Researcher: The target is a bacterial DUF86 domain-containing protein.

Target sequence: MYFVDKDKLTQKLTYLQALTDDYHESKNNQYAFERIAQMLIESSVDIGNMIIDAFILRDPGNYKDVIDILELENVITKETQQAINKTINIRKQFTYNYTALDIKAIMPMFDDALPYYKQFIKEVTTFLQQENVPVTAFGKGEN

Starting binder: SRETDYLIRKALREAYFGLDYILIFDPNLSPENAREIRSIMGELHHLLKTYKTVPEDFLNKGATIMKKVINILKKVFQ

In silico complex, binder last:
């Protein structure tokens, strides 16, 4: 009933946790760092979109709107929203400008944001535990 | 205000999920009432998804939909 859809969300949260756990070691290999940094952004937005769909929040216009909606709906704190949005502002560099990434500028941005990605996981987990999960919130996620 | 907008939107979400609960768990729900519940849920879903804020026309549409919610609840629980 709900267990399959919760498993998908749990898998994504577990993956995001693993990215945060591996972050500091990844700085020893530029490609590892680039992949982890990109997936910190993509995974958090993907989790955010699942929550938006499950709780019928407004549709986002862009990646930044996803995180903004989570803060507006009290899923995450303002501090978490602001920190993650700073890294989202450079998402397109990983996608379209990957041959000219300024790692010396980018790495400190993710160093500053990393605690807030960990906090995002905690805040989302707390939100999901405190809300009664309606049948619709995850029961239709397979479709 | 931001807090007021949040509370208004949350009330509409809770109406949606309350109607969904009836669809799933009421074994005596008539086909006619089920169709009306689904229609109201569609209206709630559309309203919540298309507005970023709570302007006057959101409030007017929301109030109209909530009258429908009250009426269907009366039919179901009478």
């Amino acid at each position: 009933m709900y267990f399959v859809d919760k498993d998908k969300l749990t898998q994504k949260l577990t993956y995001l946790q693993a990215l945060t756990d591996d972050y500091h070691e990844s700085k020893n290999n530029q490609y590892a760092f680039e992949r982890i940094a990109q997936m910190l952004i993509e995974s958090s937005v993907d989790i955010g979109n699942m929550i938006i769909d499950a709780f019928i929040l407004r549709d986002p216009g862009n990646y930044k709107d996803v995180i903004d909606i989570l803060e507006l709906e009290n899923v995450i704190t303002k501090e978490t929203q602001q920190a993650i949005n700073k890294t989202i502002n450079i998402r397109k560099q990983f996608t379209y400008n990957y041959t000219a990434l300024d790692i010396k500028a980018i790495m400190p941005m993710f160093d500053d944001a990393l605690p807030y990605y960990k906090q995002f996981i905690k805040e989302v987990t707390t939100f999901l535990q405190q809300e009664n999960v309606p049948v619709t919130a995850f029961g239709k996620g397979e479709n | 205000s931001r807090e007021t907008d949040y509370l208004i939107r949350k009330a509409l979400r809770e109406a949606y999920f309350g109607l969904d609960y009836i669809l799933i768990f009421d074994p005596n729900l008539s086909p006619e009432n089920a169709r009306e519940i689904r229609s109201i849920m569609g209206e709630l879903h559309h309203l919540l998804k298309t507005y970023k804020t709570v302007p006057e026309d959101f409030l007017n549409k929301g109030a109209t939909i909530m009258k429908k919610v009250i009426n269907i609840l009366k039919k179901v629980f009478q």

Modeller: All structures and outcomes here are computed predictions, untested by experiment.

Researcher: What do S1D, E14D and P55D do to the starting binder?

Modeller: Predicted binding is stronger, and this mutant becomes the parent sequence. None of these positions holds a steady target contact before or after. Elsewhere, binder R9 loses both an unfavorable approach to target R58 and a salt bridge to target E73, and binder K52 loses a backbone hydrogen bond to target R58. These mixed changes do not explain the gain.

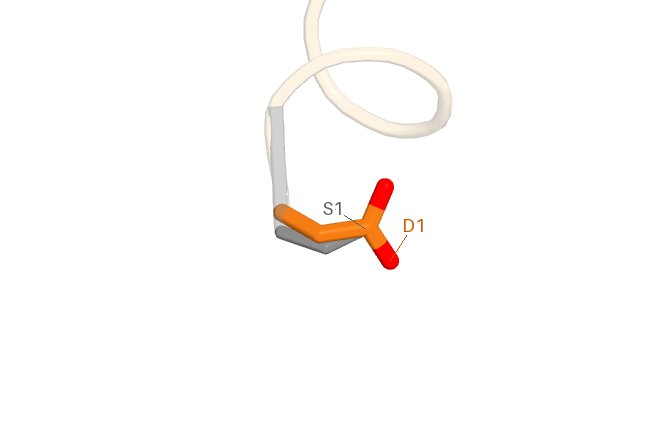
Binder substitution S1D, old side chain gray and new orange; target residues, blue in close-ups, are too distant to appear here. Here and below, any dashes link polar atoms that lie close in one sampled model; the text follows the consensus of the predictions, so the two can differ.

Researcher: How about Y6Q, R9Y and R13K in the binder's first helix?

Modeller: That mutant is far less likely to bind, by the model, and is dropped. In the parent sequence, Y6 rests against target E73 and N74, while R13 touches target L57 and pairs with E73. The mutant cannot be placed reliably, so its new contacts are unknown.

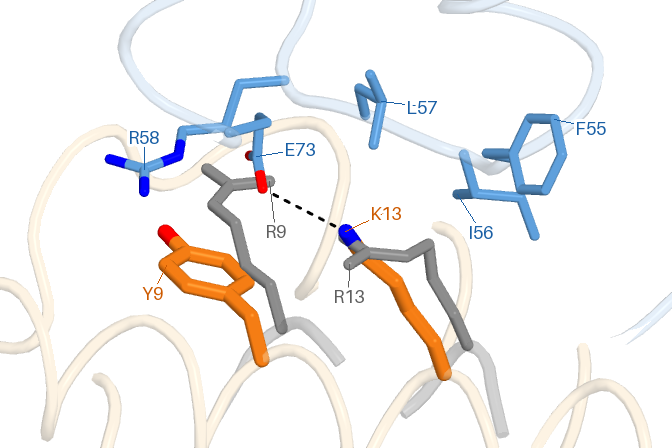
Binder substitutions R13K and R9Y, with target F55, I56, L57, R58 and E73.

Researcher: And D20T in the first helix with K49R in the second?

Modeller: This is expected to be a stronger binder, and both substitutions are kept. Binder position 20 trades a hydrogen bond to target T136 for packing against target F3, plausibly through threonine's methyl group. Binder R49 retains lysine's salt bridges to target D53 and D59 and its hydrogen bond to the L57 backbone, though not the one to I52. Either substitution could account for the gain.

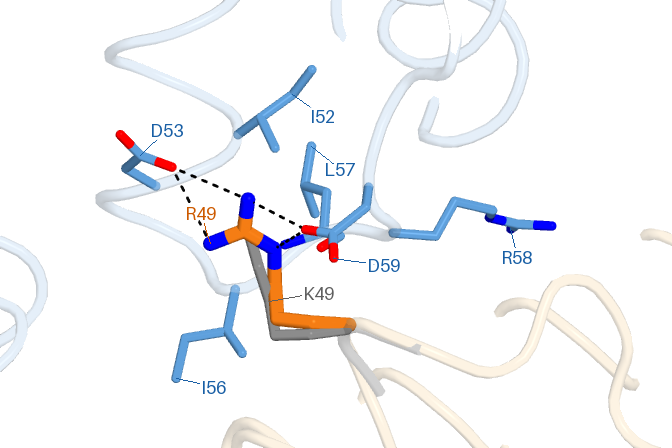
Binder substitution K49R among target I52, D53, I56, L57, R58 and D59.

Researcher: What happens with R2K and H45Y?

Modeller: Predicted binding is weaker, so the parent sequence stands. Near the start of the binder's first helix, K2 bonds to target E71 and touches L72 just as arginine does. On the second helix, Y45 meets target I56 as histidine does. With such similar contacts, the cause is unclear.

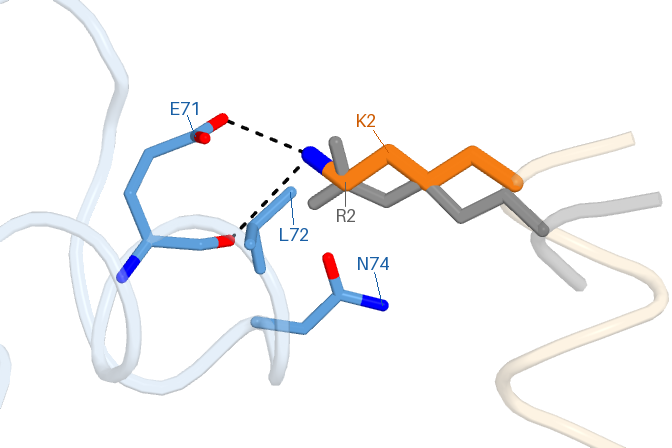
Binder substitution R2K beside target E71, L72 and N74.

Researcher: What about R2Y, R9W and H45D together?

Modeller: The mutant is expected to be a much weaker binder and is set aside. It has no dependable placement on the target. Tyrosine cannot reproduce binder R2's salt bridge to target E71, tryptophan adds bulk near target R58, and aspartate brings charge toward hydrophobic target I56. Any of these might contribute.

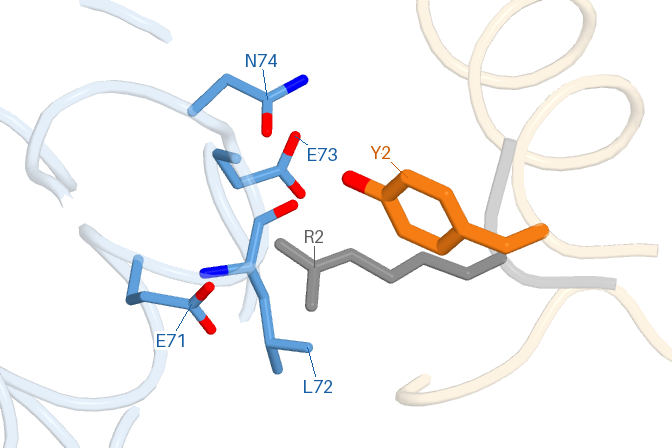
Binder substitution R2Y overlaid on the parent's pose, with target E71, L72, E73 and N74.

Researcher: Suppose the second helix takes H45N and L48E.

Modeller: By the model, binding is much less likely, and neither is kept. Binder H45 and L48 both lie against target I56. The mutant's arrangement is uncertain, but a smaller polar residue and a charged one probably make a poor cover for that isoleucine.

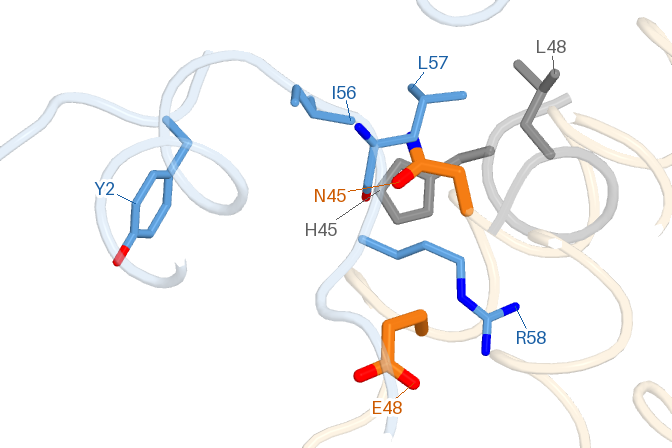
Binder substitutions H45N and L48E, with target Y2, I56, L57 and R58.

Researcher: How does R9K with F17Y fare?

Modeller: Predicted binding is far weaker, leaving the parent sequence unchanged. Binder R9 lies along target R58, and F17, on the first helix, nestles against target F55, I56 and P134. A hydroxyl may be hard to accommodate in that nonpolar patch, but there is no reliable complex to inspect, and R9K could also matter.

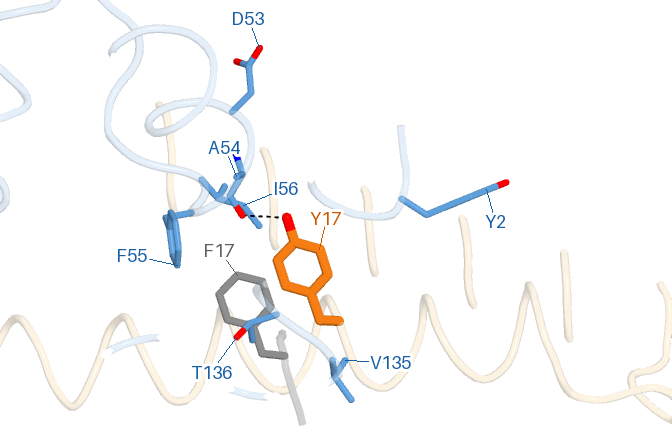
Binder substitution F17Y, with target residues including A54, F55, I56 and T136.

Researcher: What of Y6R, R49F and, in the binder's loop, K52Y?

Modeller: The mutant is expected to be a weaker binder and is not retained. Binder F49 packs against target I52, I56, R58 and D59, but gives up arginine's salt bridges to D53 and D59. Binder R6 adds contact with target N74, and Y52 reaches target I69. The extra packing seems not to repay the lost charge pairing, though the three effects cannot be separated.

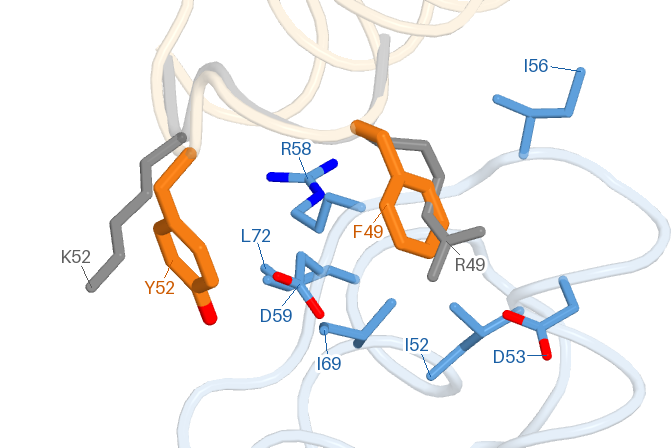
Binder substitutions R49F and K52Y, with target residues including D53, I56, R58, D59 and I69.

Researcher: And F17T with L48V?

Modeller: It is far less likely to bind, by the model, so the parent sequence stays. Both substitutions shrink binder side chains that meet target I56, one from each helix. The new contacts cannot be trusted, but these short, branched residues may fail to reach the patch, and both favor helices less.

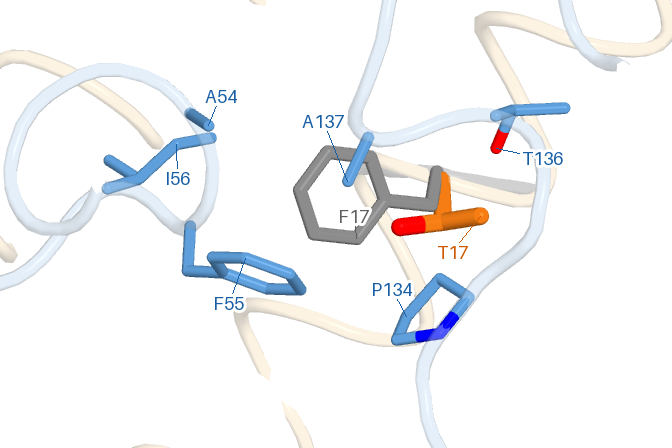
Binder substitution F17T overlaid on the parent's pose, near target F55, I56, P134 and T136.

Researcher: What do T20E and R49K give?

Modeller: Weaker predicted binding, so T20 and R49 remain. Binder E20 hydrogen-bonds to target T136 instead of touching F3, while K49 keeps the salt bridges to target D53 and D59. This roughly undoes D20T and K49R, supporting that pair without showing which member matters.

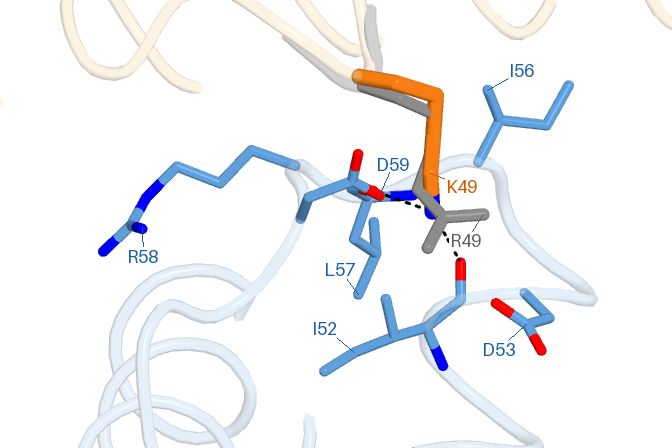
Binder substitution R49K among target I52, D53, I56, L57, R58 and D59.

Researcher: How about R13M and K52N?

Modeller: A much weaker binder is expected, and the mutant is discarded. Methionine could preserve binder R13's packing against target L57, but not its salt bridge to E73. Binder K52's hydrogen bond to target R58 involves backbone, so asparagine's effect is harder to judge, especially with no convincing placement for the mutant.

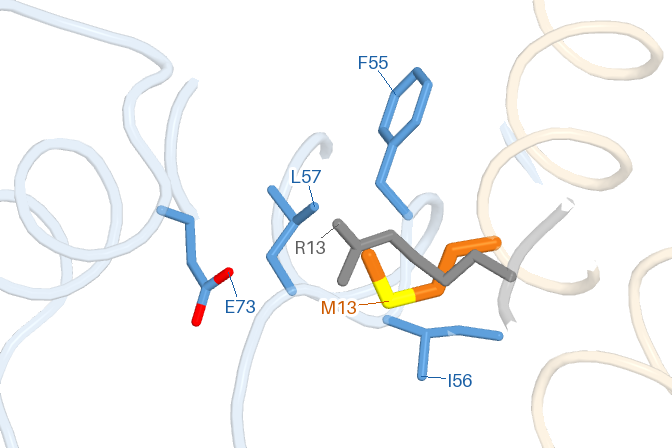
Binder substitution R13M, with target F55, I56, L57 and E73.

Researcher: What if F17Y is paired with R49A?

Modeller: Predicted binding is far weaker, and neither carries forward. The complex is too uncertain to read, but alanine cannot pair with target D53 and D59. Both mutants containing F17Y fare badly, which casts suspicion on the hydroxyl without isolating it.

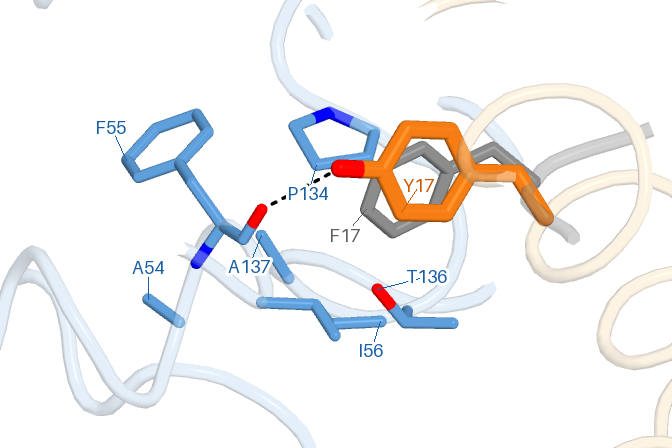
Binder substitution F17Y near target F55, I56, P134 and T136.

Researcher: And R2K with Y6L?

Modeller: This mutant is more likely to bind, by the model, and becomes the parent sequence. Binder K2 keeps the contacts with target E71 and L72 and adds a hydrogen bond to N74. Binder L6 touches target E73 and N74, where the outgoing tyrosine touches only E73. Binder R13 also gains hydrogen bonds to the target backbone at F55 and I56. Since R2K also appears in an unfavorable mutant, leucine may be helping the helix settle, but neither substitution is tested alone.

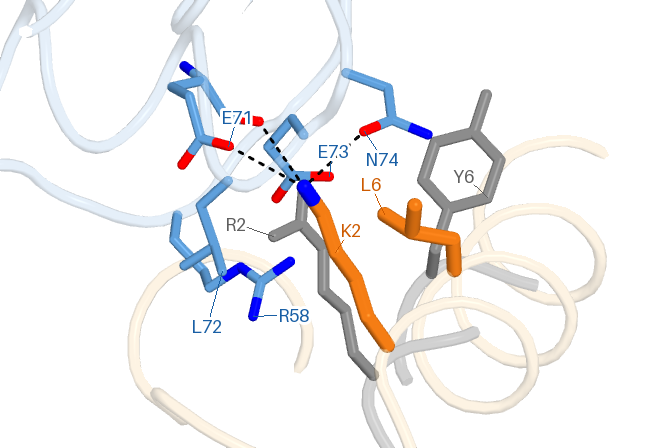
Binder substitutions R2K and Y6L, with target R58, E71, L72, E73 and N74.

Researcher: What comes of K2E and L6Y?

Modeller: Predicted binding is much weaker, so K2 and L6 stay. Binder E2 still touches target L72 but loses the bonds to E71 and N74, and probably repels E71. Binder Y6 meets the same target residues as leucine, while R13 loses its hydrogen bond to target I56. The charge reversal is a likely cause, though restoring tyrosine may contribute.

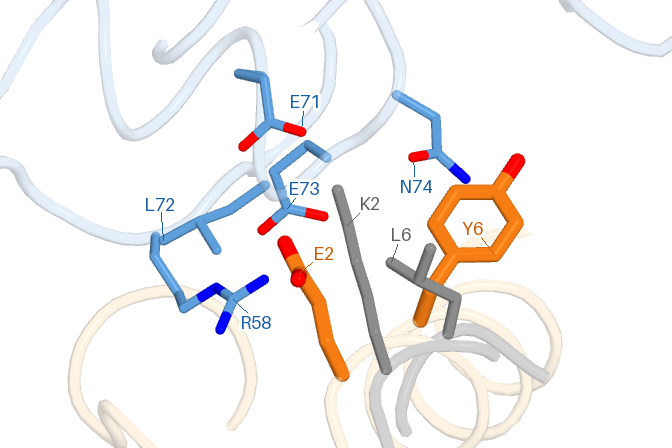
Binder substitutions L6Y and K2E, with target R58, E71, L72, E73 and N74.

Researcher: How do D5N and K52S affect it?

Modeller: The mutant is expected to be a far weaker binder and is dropped. Binder D5, on the first helix, forms a salt bridge with target R58, whereas neutral N5 makes no lasting contact. Binder S52 touches R58 but lacks K52's backbone hydrogen bond. Binder R9 also shifts from target R58 to E73. A looser hold on R58 plausibly explains the loss.

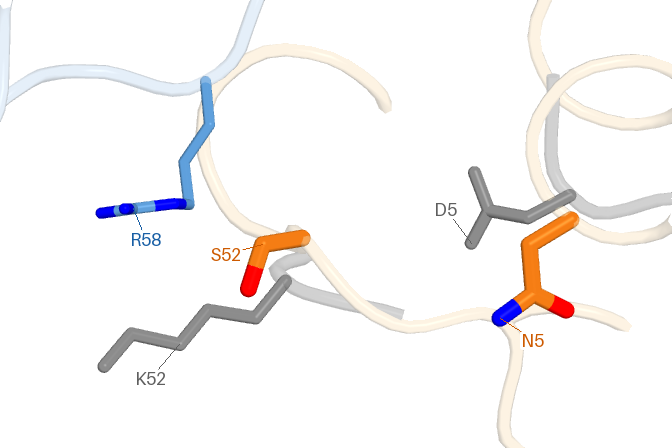
Binder substitutions K52S and D5N around target R58.

Researcher: What about L6A and R9E?

Modeller: Binding is much less likely, by the model, and the parent sequence is retained. Glutamate might seem a natural replacement for binder R9 beside positive target R58, but target E73 is also nearby. Alanine meanwhile removes most of the side chain that meets target E73 and N74. Without a reliable placement, the cause stays open.

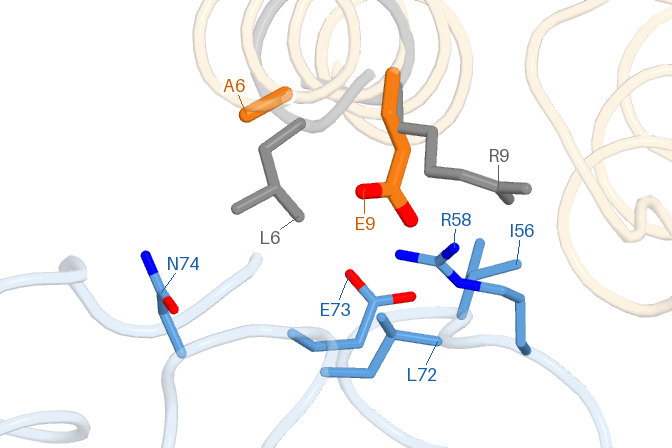
Binder substitutions L6A and R9E overlaid on the parent's pose, with target I56, R58, L72, E73 and N74.

Researcher: Which design is best overall?

Modeller: The one carrying S1D, R2K, Y6L, E14D, D20T, K49R and P55D. Its predicted binding is far stronger than the starting binder's, and its interface is modelled with confidence.

Final binder: DKETDLLIRKALRDAYFGLTYILIFDPNLSPENAREIRSIMGELHHLLRTYKTVDEDFLNKGATIMKKVINILKKVFQ

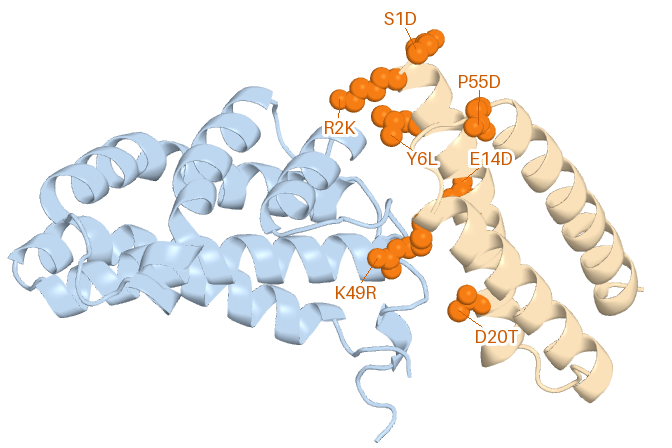
The final complex, target pale blue and binder pale orange, with side chains that differ from the start as orange spheres.

Researcher: What does this target want from a binder?

Modeller: The predictions favor covering target I56 from both helices, with binder Y16, F17, H45 and L48, and with F17 also reaching target F55 and P134. Around that patch they favor complementary charges: binder K2 for target E71, R13 for target E73, R49 for target D53 and D59, and D5 for target R58. The preferred binder also has leucine at 6, threonine at 20, and K52 bonding to target R58.

They disfavor mutants that shrink or charge the side chains around target I56, add a hydroxyl to binder F17, or remove those salt bridges. Every mutant replacing binder R9 also fares badly, despite its like-charged neighbor. Because the substitutions come in groups, each preference at a single position remains an inference.